Mutational analysis of a minibinder against Staphylococcus PolC

The target is Staphylococcus PolC-type DNA polymerase III, possibly a single domain of it.

Target sequence: MIQDAFVALDFETANGKRTSICSVGMVKVIDSQITETFHTLVNPQDYFSQQNIKIHGIQPEDVENAPTFDYVFPYMMQFIADLPVVAHNAALI

Starting binder sequence: QLNLENSILVEAEDGWYLLFPPAPADDISDNDAEARKYVGQILTLYNKRTGRWERFRIEDAERLGKYYFFLLRKL

A model of the two together, with the target as the first chain:
Amino acid sequence: MIQDAFVALDFETANGKRTSICSVGMVKVIDSQITETFHTLVNPQDYFSQQNIKIHGIQPEDVENAPTFDYVFPYMMQFIADLPVVAHNAALI
Amino acid sequence: QLNLENSILVEAEDGWYLLFPPAPADDISDNDAEARKYVGQILTLYNKRTGRWERFRIEDAERLGKYYFFLLRKL
């Protein structure tokens, strides 16, 4: 039986670099229902632009004690497991 | 040669991405310029939503610590 299962991924970024990740959000969808969610702040180890802060509200002090991406990545992989991953828009970058 | 272990193929509204292929463990350069040497390379990747091996070209690249971040164009 084939089910329509996937993970929807959304990053927020501290500045214009696609990799300045300061927030990771994921939802697991099975048969059009959200079954699990994952969210964490990330210390991007990079500067925050005022433009990006205005968009998402995350400030440098919010992530001061957050894990770095290297720490977060194994937990993301565990959440995603073997499911396909989609994103809403270019906000991944 | 590019290592694709644990990388994640992502379909987005504006294109495709391959997230987090590992960079070589001893690569101390850790910069976007090194990652950009892969731009133009064609990858055959398994698309879990279609169940098919599909072809993509790397259009842009960045480095995130010990991982790469690739923007792809589906061929």
């Amino acid at each position: 039986m084939i089910q329509d299962a996937f993970v929807a991924l959304d990053f927020e970024t501290a500045n214009g670099k696609r990799t300045s990740i300061c927030s990771v959000g994921m939802v697991k969808v099975i048969d059009s229902q959200i079954t699990e969610t994952f969210h964490t702040l990330v210390n991007p180890q990079d500067y925050f632009s005022q433009q990006n802060i205005k968009i998402h509200g995350i400030q440098p002090e919010d992530v001061e004690n957050a894990p770095t991406f290297d720490y977060v990545f194994p937990y993301m992989m565990q959440f995603i497991a073997d499911l396909p991953v989609v994103a809403h828009n270019a906000a991944l970058i | 040669q590019l290592n694709l272990e644990n990388s994640i193929l992502v379909e987005a509204e504006d294109g495709w991405y391959l997230l987090f292929p590992p960079a070589p463990a001893d690569d101390i350069s850790d910069n976007d310029a090194e990652a950009r040497k892969y731009v133009g390379q064609i990858l055959t990747l398994y698309n879990k939503r279609t169940g098919r091996w599909e072809r993509f070209r790397i259009e842009d690249a960045e480095r995130l610590g010990k991982y790469y971040f690739f923007l792809l164009r589906k061929l």

Every binding outcome and structure described here comes from prediction, not from measurement.

(1) The predicted interaction between the target and the Lys48Ile/Leu64Trp mutant suffers greatly relative to the starting binder, which serves as the first template. Binder loop residue Lys48 lies against target Asp82 and Pro84 and hydrogen-bonds to the Asp82 backbone, which an isoleucine side chain cannot do. In strand 4, Trp64 adds contact with target Ile21, but nearby binder Glu62 loses its hydrogen bonds to target Thr19. Either polar loss may outweigh the added packing.

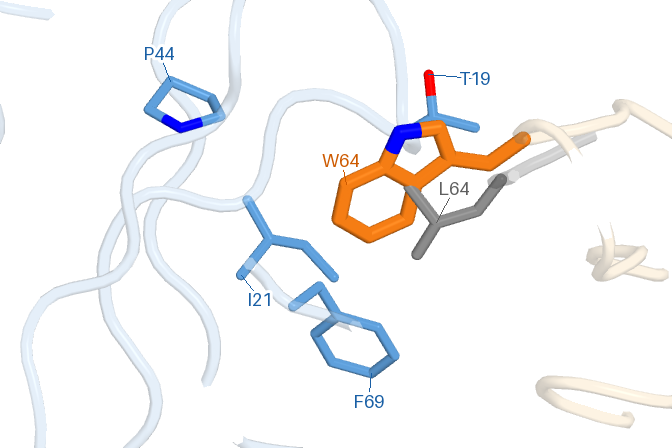
Leu64Trp is shown with target Thr19, Ile21 and Phe69, with the old side chain gray, the new one orange and target residues blue. Dashes in these pictures mark polar contacts in a single prediction; the text follows the consensus of the predictions, so the two can differ.

(2) If Glu13Val/Glu62Arg is applied to the template, predicted binding drops sharply. Glu13 in strand 1 only grazes the target, whereas Glu62 forms a salt bridge with target Arg18. The mutant cannot be placed reliably on the target, so repulsion between Arg62 and Arg18 is only a plausible explanation.

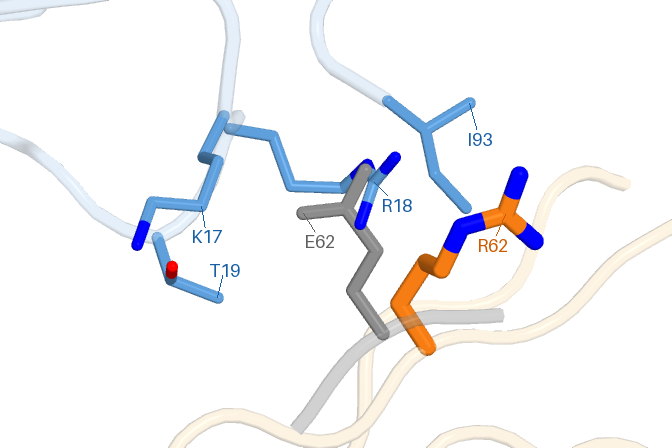
Glu62Arg is shown with target Lys17, Arg18 and Thr19.

(3) Thr50Leu/Phe69Leu is evaluated for its effect on binding, and the prediction is favorable. Loop position 50 makes no lasting target contact with either side chain. In strand 5, the smaller Leu69 keeps target Thr19 but gives up Arg18. Elsewhere, binder Ile8 gains target Phe73 and binder Lys66 gains a backbone hydrogen bond to target Asp70, although Lys48 loses its hydrogen bond. The binder may seat better overall, but neither mutation can be credited alone. This mutant becomes the template.

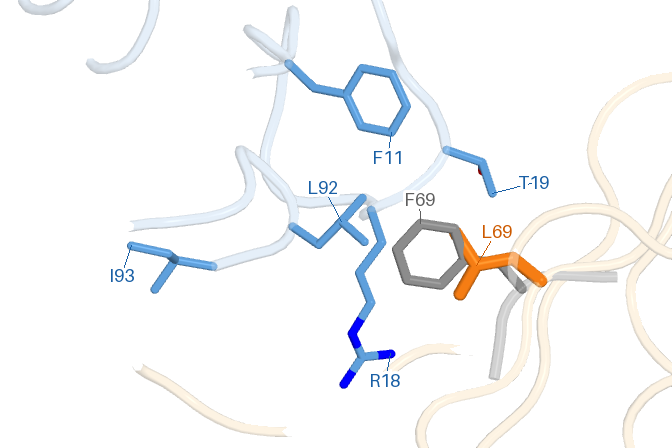
Phe69Leu is shown with target Phe11, Arg18, Thr19, Leu92 and Ile93.

(4) In silico, Phe20Tyr/Arg63Glu should lower affinity for the target. Phe20 in strand 2 sits among the aromatic target residues Phe11, Phe69 and Phe73, and Tyr20 loses these contacts, perhaps because its hydroxyl is costly to bury there. Position 63 in strand 4 only brushes target Thr19 before and after.

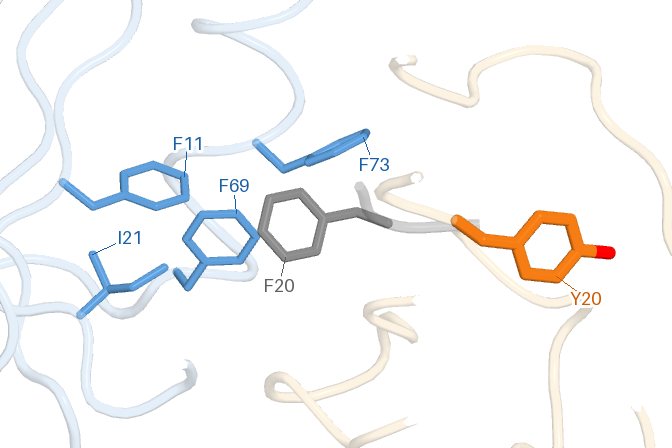
Phe20Tyr is shown with target Phe11, Ile21, Phe69 and Phe73.

(5) The modelled interaction between the target and the Phe20Met mutant benefits. Met20 itself makes only marginal contact with target Phe73, so its own packing does not explain the gain. However, binder Ile8, Val10 and Tyr17 pick up target Met76, Leu9 and Ile93, respectively, while some other contacts lapse. A flexible, nonpolar side chain may let the surrounding strands settle better than either aromatic ring does. This mutant becomes the template.

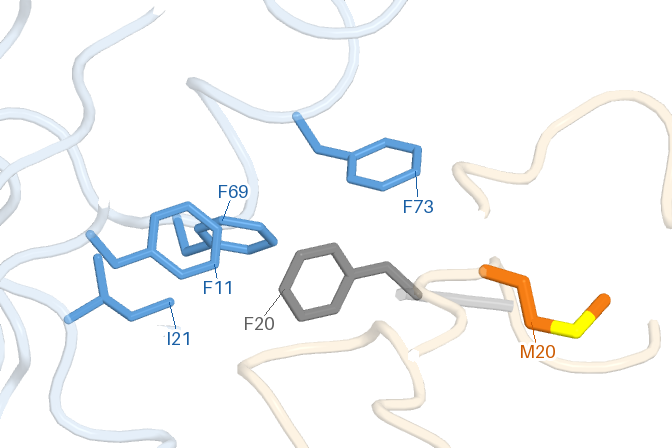
Phe20Met is shown with target Phe11, Ile21, Phe69 and Phe73.

(6) If Lys66Arg/Tyr67Phe is introduced, binding is expected to fall steeply. Loop residue Lys66 rests on target Asp70 and bonds to it through the backbone, whereas Arg66 scarcely reaches it. Phe67 in strand 5 retains the tyrosine's contacts with target Phe69, Asp70 and Phe73. The weakened loop contact is the visible change, though the missing hydroxyl may also matter.

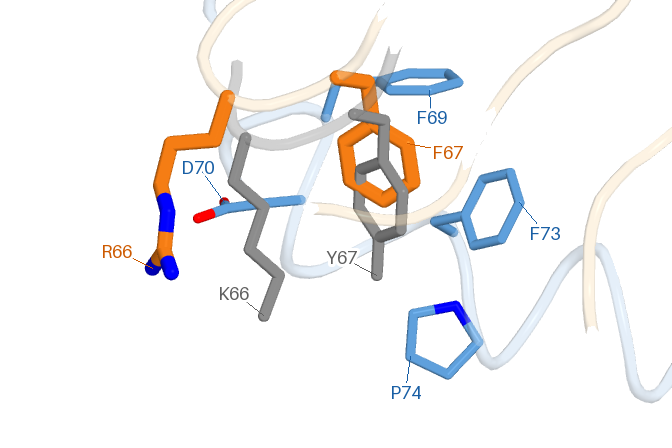
Lys66Arg/Tyr67Phe is shown with target Phe69, Asp70, Phe73 and Pro74.

(7) Asn6Asp/Asp14Ala is assessed for its effect on binding, and the computed call is favorable. Both loop positions are peripheral: residue 6 skims target Phe73 and Met77 in either form, and Ala14 drops a faint contact with target Ala90. Binder Val10 gains target Val86 and Ala87, and binder Leu18 gains target Leu92, while binder Tyr17 and Leu19 lose contacts. The benefit may therefore be indirect. Both mutations enter the template.

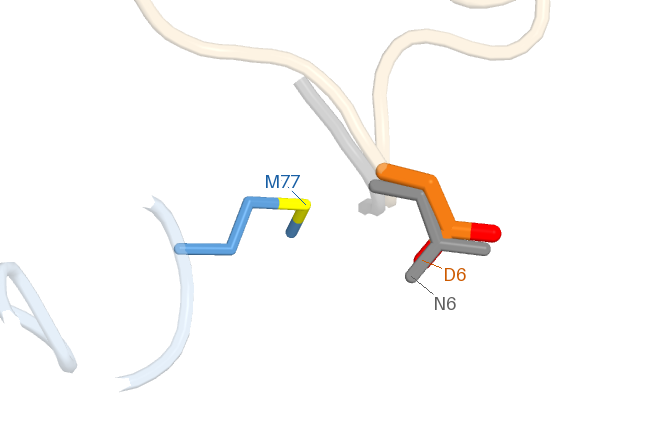
Asn6Asp is shown with target Met77.

(8) In silico, Glu11Ala/Arg49Lys should greatly lower affinity. Ala11 preserves the backbone hydrogen bonds that pair strand 1 with target Val85 and Ala87, but no longer covers target Val86. Loop residue Lys49 loses the arginine's contact with target Pro84, and its neighbor Lys48 leaves target Asp82 and Pro84. Strand pairing apparently needs the support of side-chain packing at one or both sites.

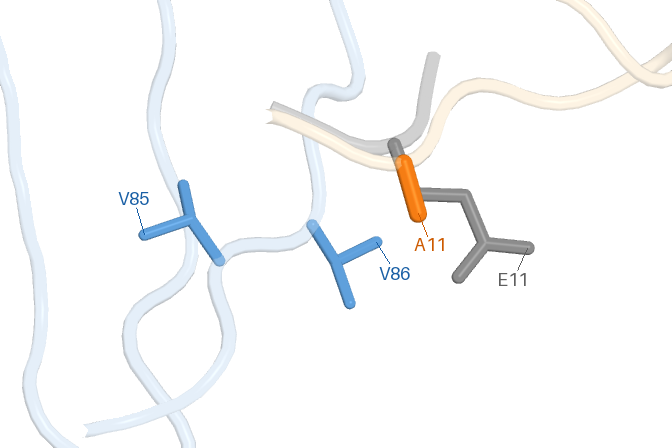
Glu11Ala is shown with target Val85 and Val86.

(9) The predicted interaction between the target and the Glu11Phe/Lys66Asn mutant is essentially unaffected. Phe11 maintains both the strand pairing and the contact with target Val86, suggesting that reach matters more than charge here. Asn66 keeps the backbone bond to target Asp70 and adds another hydrogen bond to it. Offsetting effects cannot be excluded, and the template is retained.

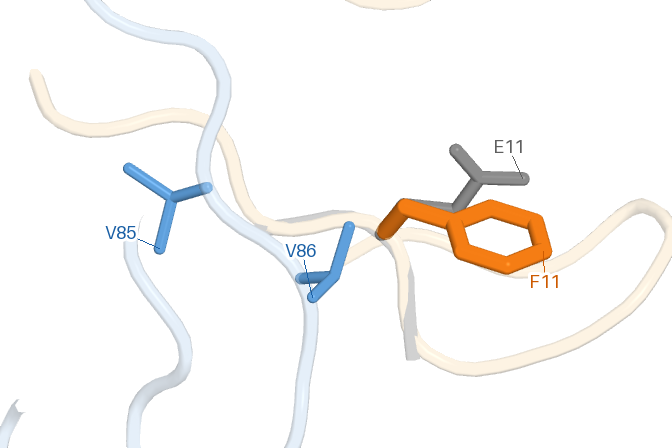
Glu11Phe is shown with target Val85 and Val86.

(10) If Leu50Phe/Gly65Arg is applied, computed binding goes down markedly. In the template, Leu50 has no stable target contact and loop residue Gly65 lies at the fringe of target Asp70. No reliable bound arrangement emerges for the mutant, so contacts cannot explain the result. The loop may need a backbone conformation that glycine adopts most easily.

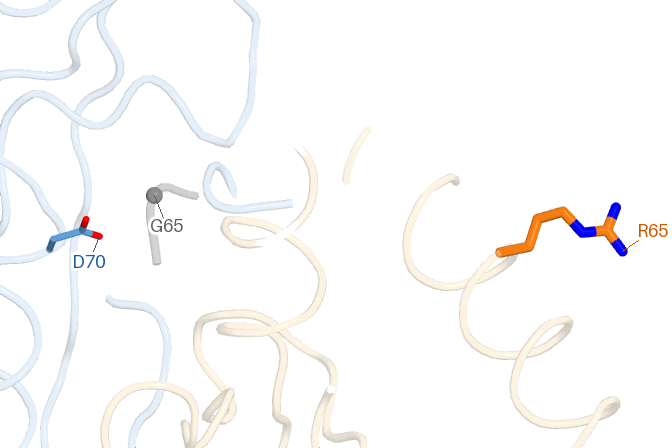
Gly65Arg is shown with target Asp70, with the mutant superimposed on the template's pose.

(11) Asp6Asn/Glu62Asp is evaluated, and the predicted effect on binding is unfavorable. The restored Asn6 leans on target Met77. Asp62 keeps the salt bridge to target Arg18 but, being one methylene shorter, no longer packs against that residue. This loss may contribute, as may the reversal of an earlier mutation at position 6.

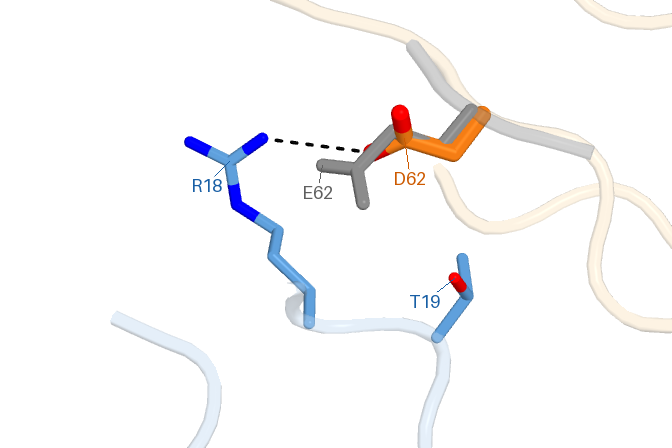
Glu62Asp is shown with target Arg18 and Thr19.

(12) In silico, Glu62Asp/Leu71Ala should reduce affinity substantially. Asp62 again retains the salt bridge to target Arg18 without the packing. In strand 5, Ala71 loses the leucine's contact with target Ile93, while binder Ala12 and Leu18 part from target Ile93 and Leu92, respectively. The larger penalty than in mutant 11 suggests that Leu71 supports this hydrophobic cluster, although the two mutants also differ at position 6.

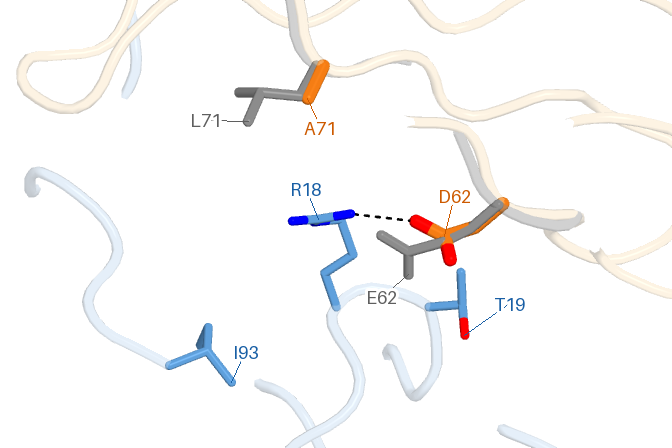
Glu62Asp/Leu71Ala is shown with target Arg18, Thr19 and Ile93.

(13) The modelled interaction between the target and the Leu50His/Glu62Leu mutant suffers severely. Leu62 still lies against target Arg18 and Thr19 but cannot form the salt bridge, which suggests that packing alone is insufficient here. Position 50 remains without stable target contact, though an indirect effect of the histidine is possible.

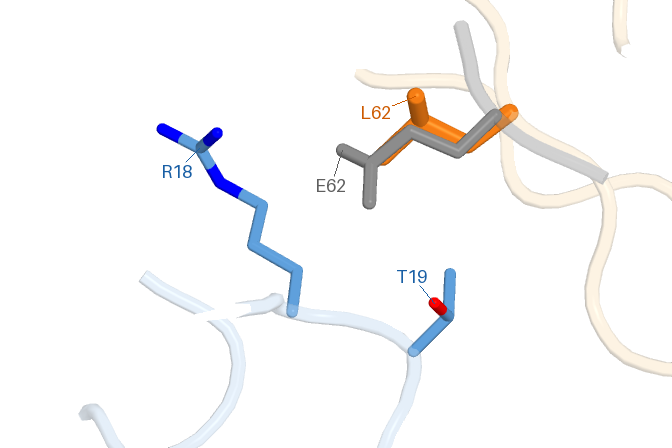
Glu62Leu is shown with target Arg18 and Thr19.

(14) If Arg63Gln/Leu64Ala is introduced into strand 4, predicted binding goes down. Gln63 gains a backbone hydrogen bond to target Lys17. Ala64 keeps target Thr19 but falls short of target Phe69, and binder Met20 loses target Phe11 and Phe69. The new polar contact seems not to compensate for poorer coverage of the aromatic patch.

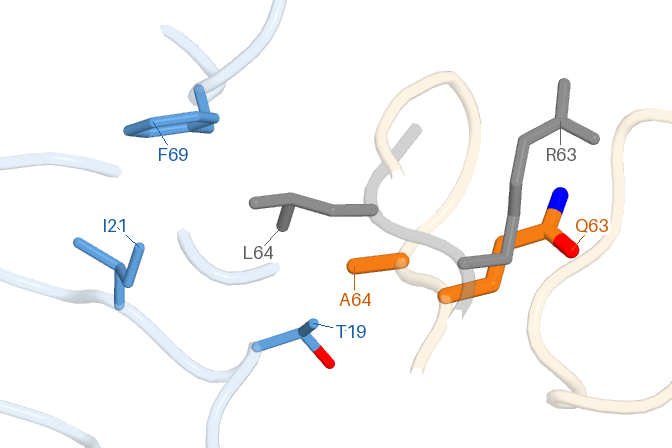
Arg63Gln/Leu64Ala is shown with target Thr19, Ile21 and Phe69.

(15) Leu9Ala/Val10Ile is assessed in strand 1, and the computed call on binding is unfavorable. Binder position 9 hardly meets target Val85 in either form. Ile10 keeps target Val85 and Ala87 but trades target Leu9 and Val86 for Leu92, which binder Leu18 releases. The extra carbon may disturb a close fit, or the alanine may weaken the binder's own fold.

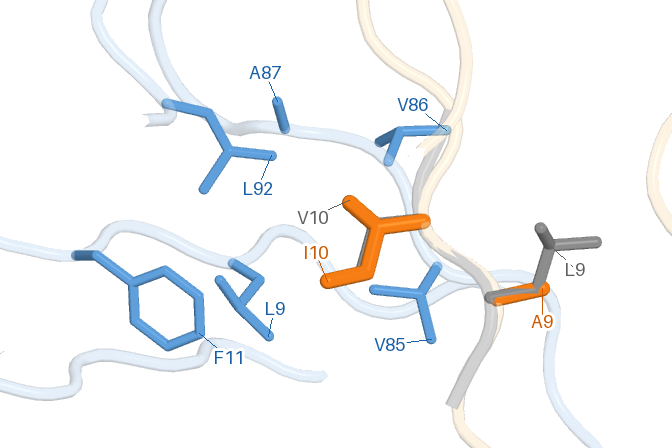
Leu9Ala/Val10Ile is shown with target Leu9, Val85, Val86, Ala87 and Leu92.

(16) In silico, Leu18Ala/Glu62Gln should lower affinity by a wide margin. Ala18 in strand 2 loses the leucine's contact with target Leu92, and neutral Gln62 replaces the salt bridge and packing at target Arg18 with a hydrogen bond. Binder Met20 also leaves target Phe11 and Phe69. Both lost charge pairing and lost hydrophobic contact may contribute.

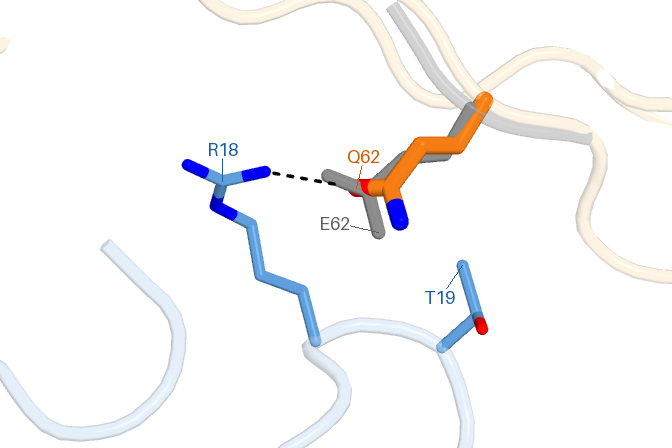
Glu62Gln is shown with target Arg18 and Thr19.

The best design overall is mutant 7, which carries Asn6Asp/Asp14Ala/Phe20Met/Thr50Leu/Phe69Leu. It has a confidently modelled interface and is predicted to bind far better than the starting binder.

Final binder sequence: QLNLEDSILVEAEAGWYLLMPPAPADDISDNDAEARKYVGQILTLYNKRLGRWERFRIEDAERLGKYYLFLLRKL

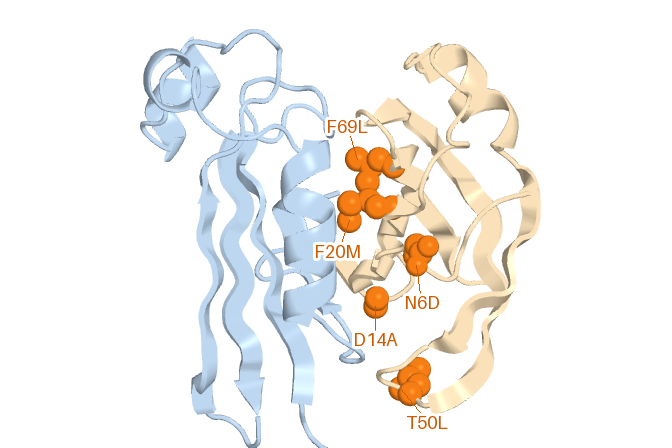
The final complex is shown with the target pale blue, the binder pale orange and the side chains that differ from the start as orange spheres.

The predictions favor a binder that pairs its first strand with target Val85 and Ala87 and surrounds that pairing with hydrophobic contacts. Binder Ile8 covers the target helix from Phe73 to Ile80, Val10 fits against the target strands, and position 11 appears to need enough length to reach target Val86. Binder Met20, Leu64 and Tyr67 cover the aromatic patch of target Phe11, Phe69 and Phe73, and methionine at position 20 is the only gain isolated by a single mutation. Binder Leu18 and Leu71 supply aliphatic bulk against target Leu92 and Ile93.

At the polar edge, the favored design engages target Arg18 with Asp60 and Glu62, with Leu69 alongside. Of the residues tried at position 62, only glutamate is seen both to pack against that arginine and to form a salt bridge with it. Binder Lys48 and Arg49 rest on the target loop at Asp82 and Pro84, and the backbone of Lys66 bonds to target Asp70. Although each was tested only alongside another mutation, the predictions argue against replacing Leu50, Glu62 or Gly65, placing tyrosine at position 20 or tryptophan at 64, and trimming positions 11, 18, 64 or 71 to alanine.